# Variants of a nanobody designed against cgi121

The target is EKC/KEOPS complex subunit cgi121 from Schizosaccharomyces pombe.

Target sequence: MILPLFPETQVHVFVYENVSNCAAIHEQLISQNPIYDYAFLDAATILYKKQVYSAIIRALEDRRDEQMKTKTIHSEVILSLSPKTEISSAFRQFSMTKKSKNIVVVKIDSKLTEEEEFERLDKLVEGNRVEFSDEELQKLIDFKVLKKNYKLDPSTLENPLASILSSIALRGYS

Starting nanobody (VHH), numbered sequentially along the chain: QVQLVESGGGLVQAGGSLRLSCAASGRTFKFYAMGWFRRAPGKEREFVATISWRGSATFYTDSVKGRFTISRDHAKNTVSLQMNSLRPEDTAVYYCAATMVYALYSTADEYDYWGQGTRVTVSA

Modelled complex:
Amino acid sequence: MILPLFPETQVHVFVYENVSNCAAIHEQLISQNPIYDYAFLDAATILYKKQVYSAIIRALEDRRDEQMKTKTIHSEVILSLSPKTEISSAFRQFSMTKKSKNIVVVKIDSKLTEEEEFERLDKLVEGNRVEFSDEELQKLIDFKVLKKNYKLDPSTLENPLASILSSIALRGYS
Amino acid sequence: QVQLVESGGGLVQAGGSLRLSCAASGRTFKFYAMGWFRRAPGKEREFVATISWRGSATFYTDSVKGRFTISRDHAKNTVSLQMNSLRPEDTAVYYCAATMVYALYSTADEYDYWGQGTRVTVSA
């Protein structure tokens, strides 16, 4: 997929449920294995497609403006999901962990078609691919985690999107 | 909660220039992506241009690239469309639109808030 604001940048997003090998993937990420060069997110933290794409666009905008805080664009996506500026907090709150069961996987600057990228990724992830859609994401979200990560109060829980997107936008500018 | 008001439309000869302005109000206006759409007589509304909330990323429909420039001024809470080298086919009602943070696909369905429109007529 190519986002209009960044027409030279191909992006792919995949969702997996019932992933059995998150611990093995986590070891590869710690080892900085280049085959695993993706952003691996815990699906329990992701409610909307627009949440993920807004973090991607913020990461790409920060790269264009030379304002990235992390070393890679994939780590910058993880930071961009966070309402806070602290890198370690963002990773703790949004990254896949050894205990994760469902994941969202982001590839930025892909030179492959979606099908080709999926074929590569599917060799790495032991789980069931589902559609990247708000319908599927709503089945995988943990609302307790979402509330904690974005400090949502009861008045915003019926439609939290505006609060979440404001949190992503306001980090570093409020 | 965002209110948008366009201005700057009018009659201009082909090859001329116009600058459209969109004044916005609301506490969170600076965190909105802004866009311009237009509707020619007898046609559907079409995308013209968009600008990110920080103003650093822009996108244009092919027919206006190099002729139109979208910009924003956070201090004045305005977004502008500078239209140069105008052609008769640019004749339309131009609408300012806004959506939270990012317009991902540059389609009308993404935009939550709309102005009333300003008429631009380009004579041969």

All structures here are modelled, and every binding outcome is a prediction drawn from them rather than a measurement.

## 1. V to I at position 101

Swapping V to I at position 101, in CDR3, leaves predicted binding essentially unchanged. The valine rests against L165 and A169 on a target helix, and isoleucine keeps both while also reaching S166. Nearby, binder M100 meets target A162, and binder Y102 gains a backbone hydrogen bond to target K50. These additions bring no clear benefit, so the starting nanobody remains the parent sequence.

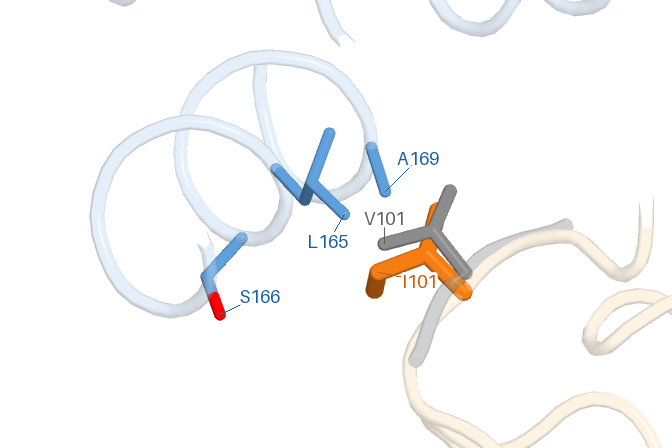
V to I at position 101, with the old side chain in gray, the new one in orange and target L165, S166 and A169 in blue. Dashes in these pictures mark polar contacts in a single prediction; some don't hold up in repeat predictions, and the text doesn't count them.

## 2. R to Y at position 54

With R to Y at position 54, in CDR2, the design is expected to be a much weaker binder. In the parent sequence, the arginine forms salt bridges with target E61, D62 and D65 and hydrogen bonds with target Q67 and Y173, despite the like charge of target R58 nearby. The tyrosine variant cannot be placed reliably on the target. A neutral ring probably cannot replace a positive charge at this acidic patch, and R54 is retained.

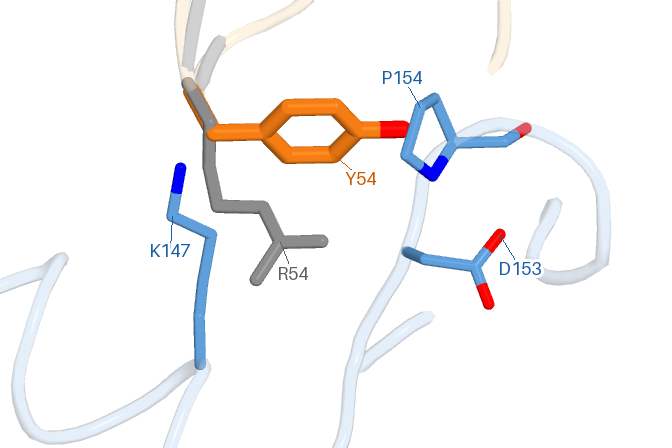
R to Y at position 54, with the old binder laid onto the new pose and target K147, D153 and P154 drawn.

## 3. V to S at position 101

Predicted affinity falls with V to S at position 101. The valine makes nonpolar contact with target L165 and A169, whereas the serine design has no well-defined binding mode. One plausible reason is that a hydroxyl gives up water here without finding a good hydrogen-bonding partner. The swap is dropped.

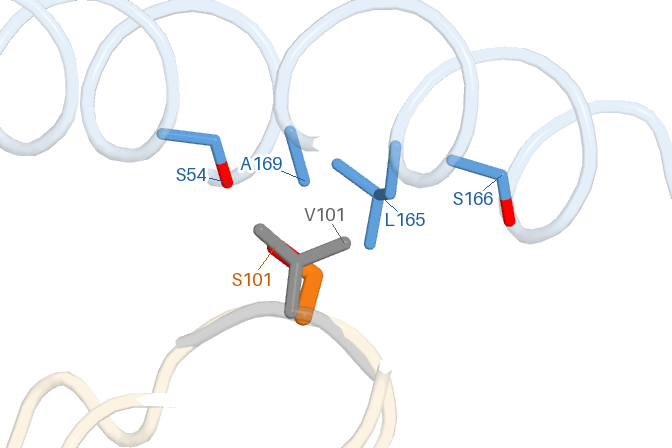
V to S at position 101, beside target S54, L165, S166 and A169.

## 4. V to G at position 101

The modelled interaction gets stronger with V to G at position 101. Glycine gives up the valine's contact with target L165 and only grazes A169, but its neighbours gain: binder M100 now meets target S166, and binder Y102 meets target A169. Removing the side chain may let the loop settle against the helix, without the polar group that serine introduces. This design becomes the parent sequence.

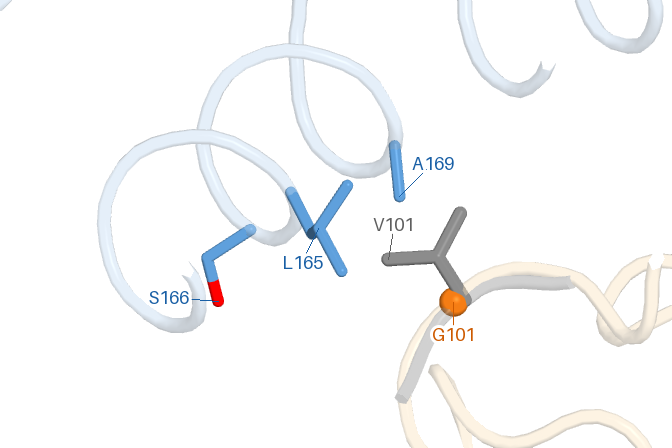
V to G at position 101, beside target L165, S166 and A169.

## 5. A to K at position 57

A swap of A to K at position 57, in CDR2, is predicted to be severely damaging. The alanine's methyl group sits against L5 and F6 in the target's N-terminal loop, and with lysine the model finds no dependable arrangement of the complex. A long, charged side chain probably fits poorly against these nonpolar residues. The parent sequence keeps A57.

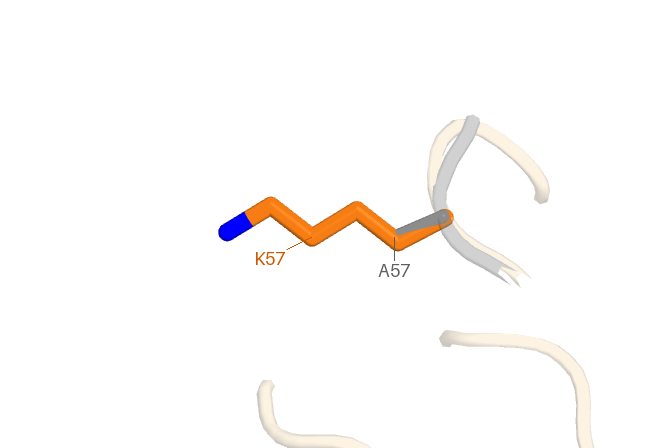
A to K at position 57, with the old binder superimposed on the new pose.

## 6. A to I at position 57

Predicted binding is greatly reduced by A to I at position 57. Isoleucine is chemically suited to the alanine's partners, target L5 and F6, yet the placement of this design is also uncertain. Since a charged and a hydrophobic replacement both fare badly, limited room is the likeliest shared cause. Alanine stays.

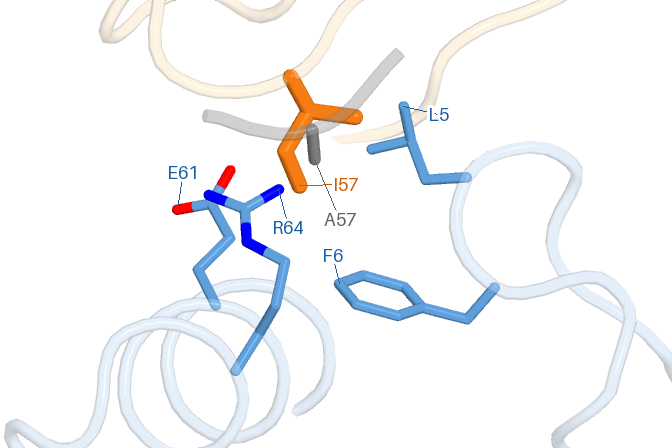
A to I at position 57, among target L5, F6, E61 and R64.

## 7. F to G at position 31

With F to G at position 31, in CDR1, predicted affinity rises sharply. The phenylalanine lies against target L170 and Y173, while glycine makes only glancing contact with A169 and L170. Binder K30 takes over the contacts with target L170 and Y173 and adds a hydrogen bond to the Y173 backbone. The ring may have been obstructing a better fit for its neighbour. G31 is carried forward with G101 in the new parent sequence.

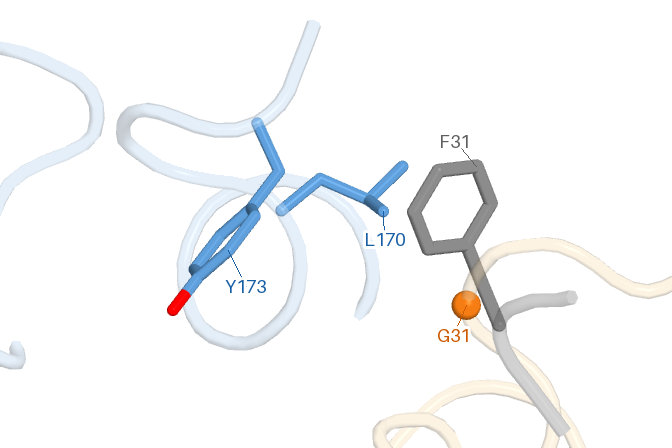
F to G at position 31, next to target L170 and Y173.

## 8. K to Y at position 30 and W to V at position 53

This design combines K to Y at position 30, in CDR1, with W to V at position 53, in CDR2, and the modelled interaction gets much weaker. Tyrosine still touches target L170 and Y173 but lacks the lysine's hydrogen bond. The tryptophan spans target A169, L170 and Y173 and bonds to the A169 backbone, whereas valine only rests against A169.

Binder R54 also loses its salt bridge to target E61 and its packing against Y173, and new hydrogen bonds to target K50 and E61 evidently do not compensate. Loss of the large indole ring is a plausible cause, but the effects of the two swaps cannot be separated. Neither is kept.

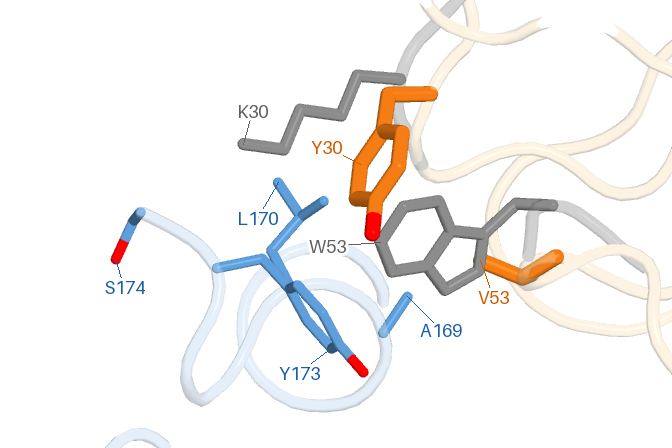
K to Y at position 30 and W to V at position 53, with target A169, L170, Y173 and S174.

## 9. L to E at position 104

Predicted affinity drops steeply with L to E at position 104, in CDR3. The leucine lies along a target helix at K50, Y53 and I57, while glutamate leaves these residues and touches target P4 instead. The wider interface shifts too: binder K30 loses target L170 and Y173, and binder T28, T50 and W53 pick up target L170, L5 and I57, respectively. The cost of burying a carboxylate against a largely nonpolar surface may drive this rearrangement. The parent sequence stands.

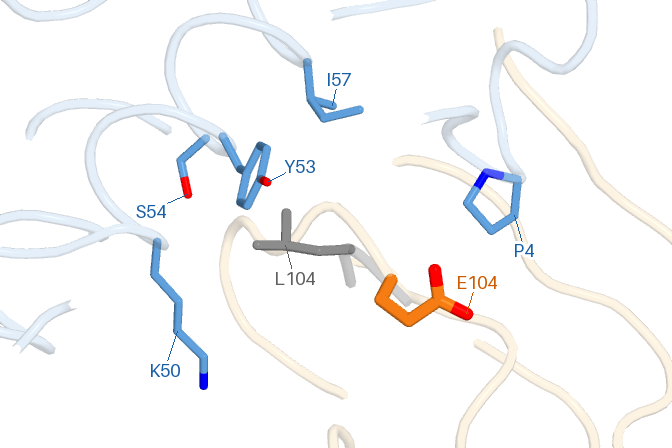
L to E at position 104, with target P4, K50, Y53, S54 and I57.

## 10. M to P at position 100 and L to I at position 104

Carrying both M to P at position 100 and L to I at position 104, this CDR3 design is expected to be a stronger binder. Proline keeps the methionine's contact with target L165 and trades S166 for A162. Isoleucine preserves the leucine's contacts with target K50, Y53 and I57.

Elsewhere, binder Y102 gains packing against target L5 and E61, and binder A57 against E61. Binder K30 loses its hold on target Y173, and binder W53 its hydrogen bond to target A169. Proline may stiffen the loop, or isoleucine may fit the helix more closely, but neither is tested alone. Both pass into the parent sequence.

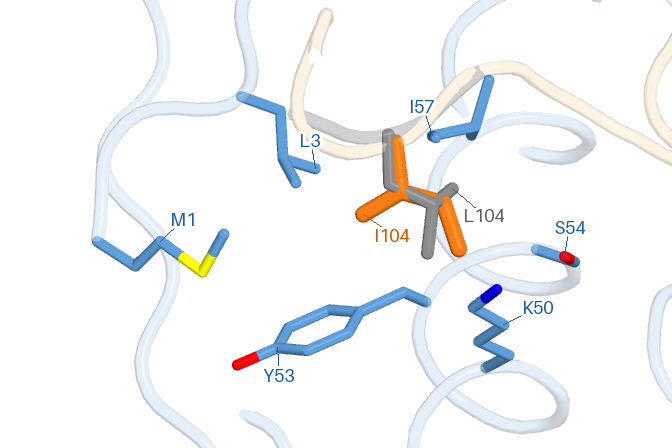
L to I at position 104, with target M1, L3, K50, Y53, S54 and I57.

## 11. Y to V at position 105

A swap of Y to V at position 105, in CDR3, is predicted to be tolerated, with no clear gain or loss. The tyrosine leans on target M1 and Y53, whereas valine only brushes M1 and P4, and binder I104 loses contact with target K50. The ring therefore seems to contribute little. The parent sequence retains Y105.

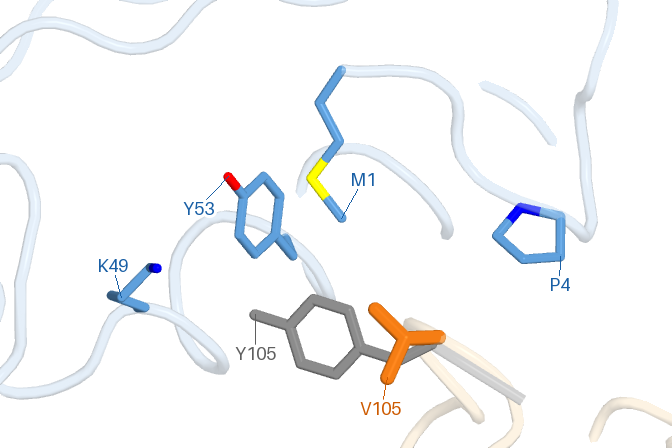
Y to V at position 105, near target M1, P4, K49 and Y53.

## 12. R to K at position 54

Predicted binding is about the same after R to K at position 54. Lysine keeps the salt bridges to target D62 and D65 and the hydrogen bond to Q67. It still touches target E61 and Y173, though without the arginine's polar bonds to them, and it avoids the close approach to target R58. Separately, binder R27 gains a salt bridge and binder Y113 a hydrogen bond to target E158. Either basic residue appears to suit the acidic patch, and R54 stays in the parent sequence.

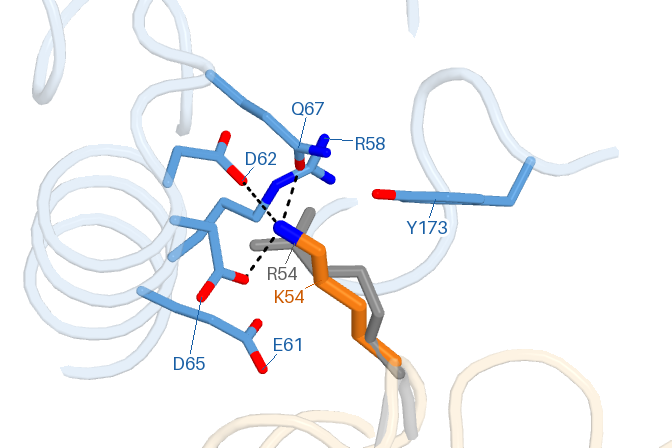
R to K at position 54, with target R58, E61, D62, D65, Q67 and Y173.

## 13. R to Q at position 54

The modelled interaction becomes far weaker with R to Q at position 54. Glutamine can form hydrogen bonds but cannot reproduce the arginine's salt bridges to target E61, D62 and D65, and the design has no trustworthy docked position. Together with the tyrosine and lysine designs, this points to positive charge as the property that matters here. The swap is not adopted.

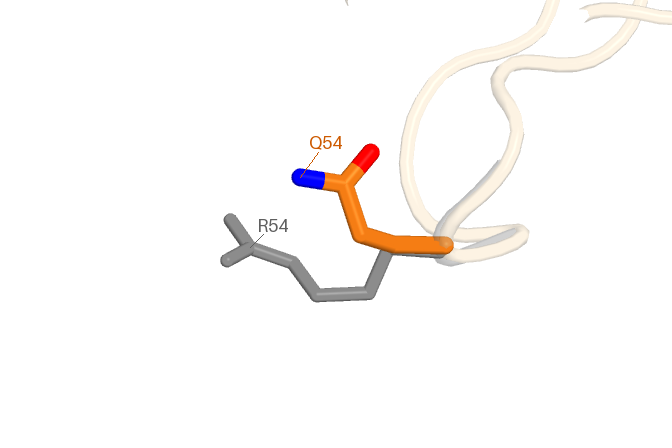
R to Q at position 54, with the old binder overlaid on the new pose.

## 14. K to L at position 30

Predicted affinity holds roughly steady with K to L at position 30. In the current parent sequence, the lysine simply rests against target L170, and leucine does the same. Nonpolar contact thus seems sufficient here, with little need for the charge. The parent sequence is unchanged.

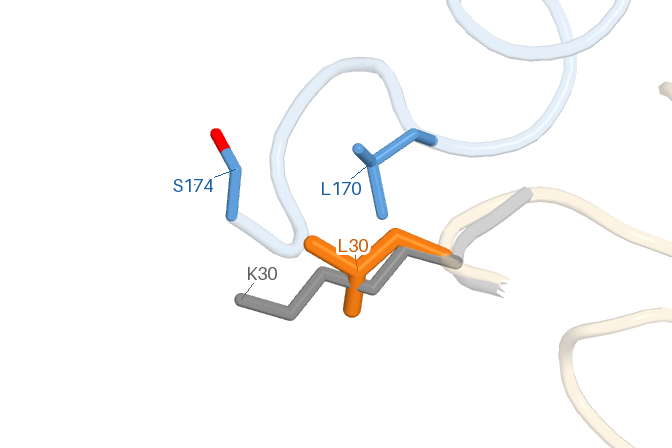
K to L at position 30, beside target L170 and S174.

## Best design and target preferences

Design 10 ranks best overall and is expected to be a far stronger binder than the starting nanobody, with a confidently modelled interface. It carries F to G at position 31, M to P at position 100, V to G at position 101 and L to I at position 104.

Final sequence: QVQLVESGGGLVQAGGSLRLSCAASGRTFKGYAMGWFRRAPGKEREFVATISWRGSATFYTDSVKGRFTISRDHAKNTVSLQMNSLRPEDTAVYYCAATPGYAIYSTADEYDYWGQGTRVTVSA

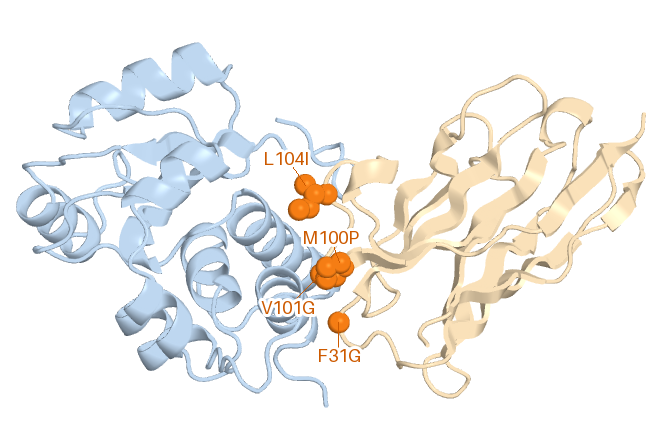
The whole final complex, with the target in pale blue, the binder in pale orange and side chains that differ from the start as orange spheres.

In CDR2, the predictions favor arginine or lysine at binder position 54, facing target E61, D62 and D65, and a side chain as small as alanine at position 57. Binder S52 and S56 add hydrogen bonds to the same acidic helix, and binder W53 covers target A169 and L170, although none of these is varied alone.

In CDR3, they favor an aliphatic residue at position 104 against target K50, Y53 and I57, with I104 and P100 preferred as a pair. Binder Y102, which is never swapped, spreads across the target from L5 to the I57 helix and A169. Glycine is favored at binder positions 31 and 101, apparently because it lets neighbouring residues reach the target. Positions 30 and 105 are more permissive, accepting leucine and valine, respectively.

The binder changes that the predictions argue against are a neutral residue at 54, bulk at 57, serine at 101, a negative charge at 104, and tyrosine at 30 combined with valine at 53.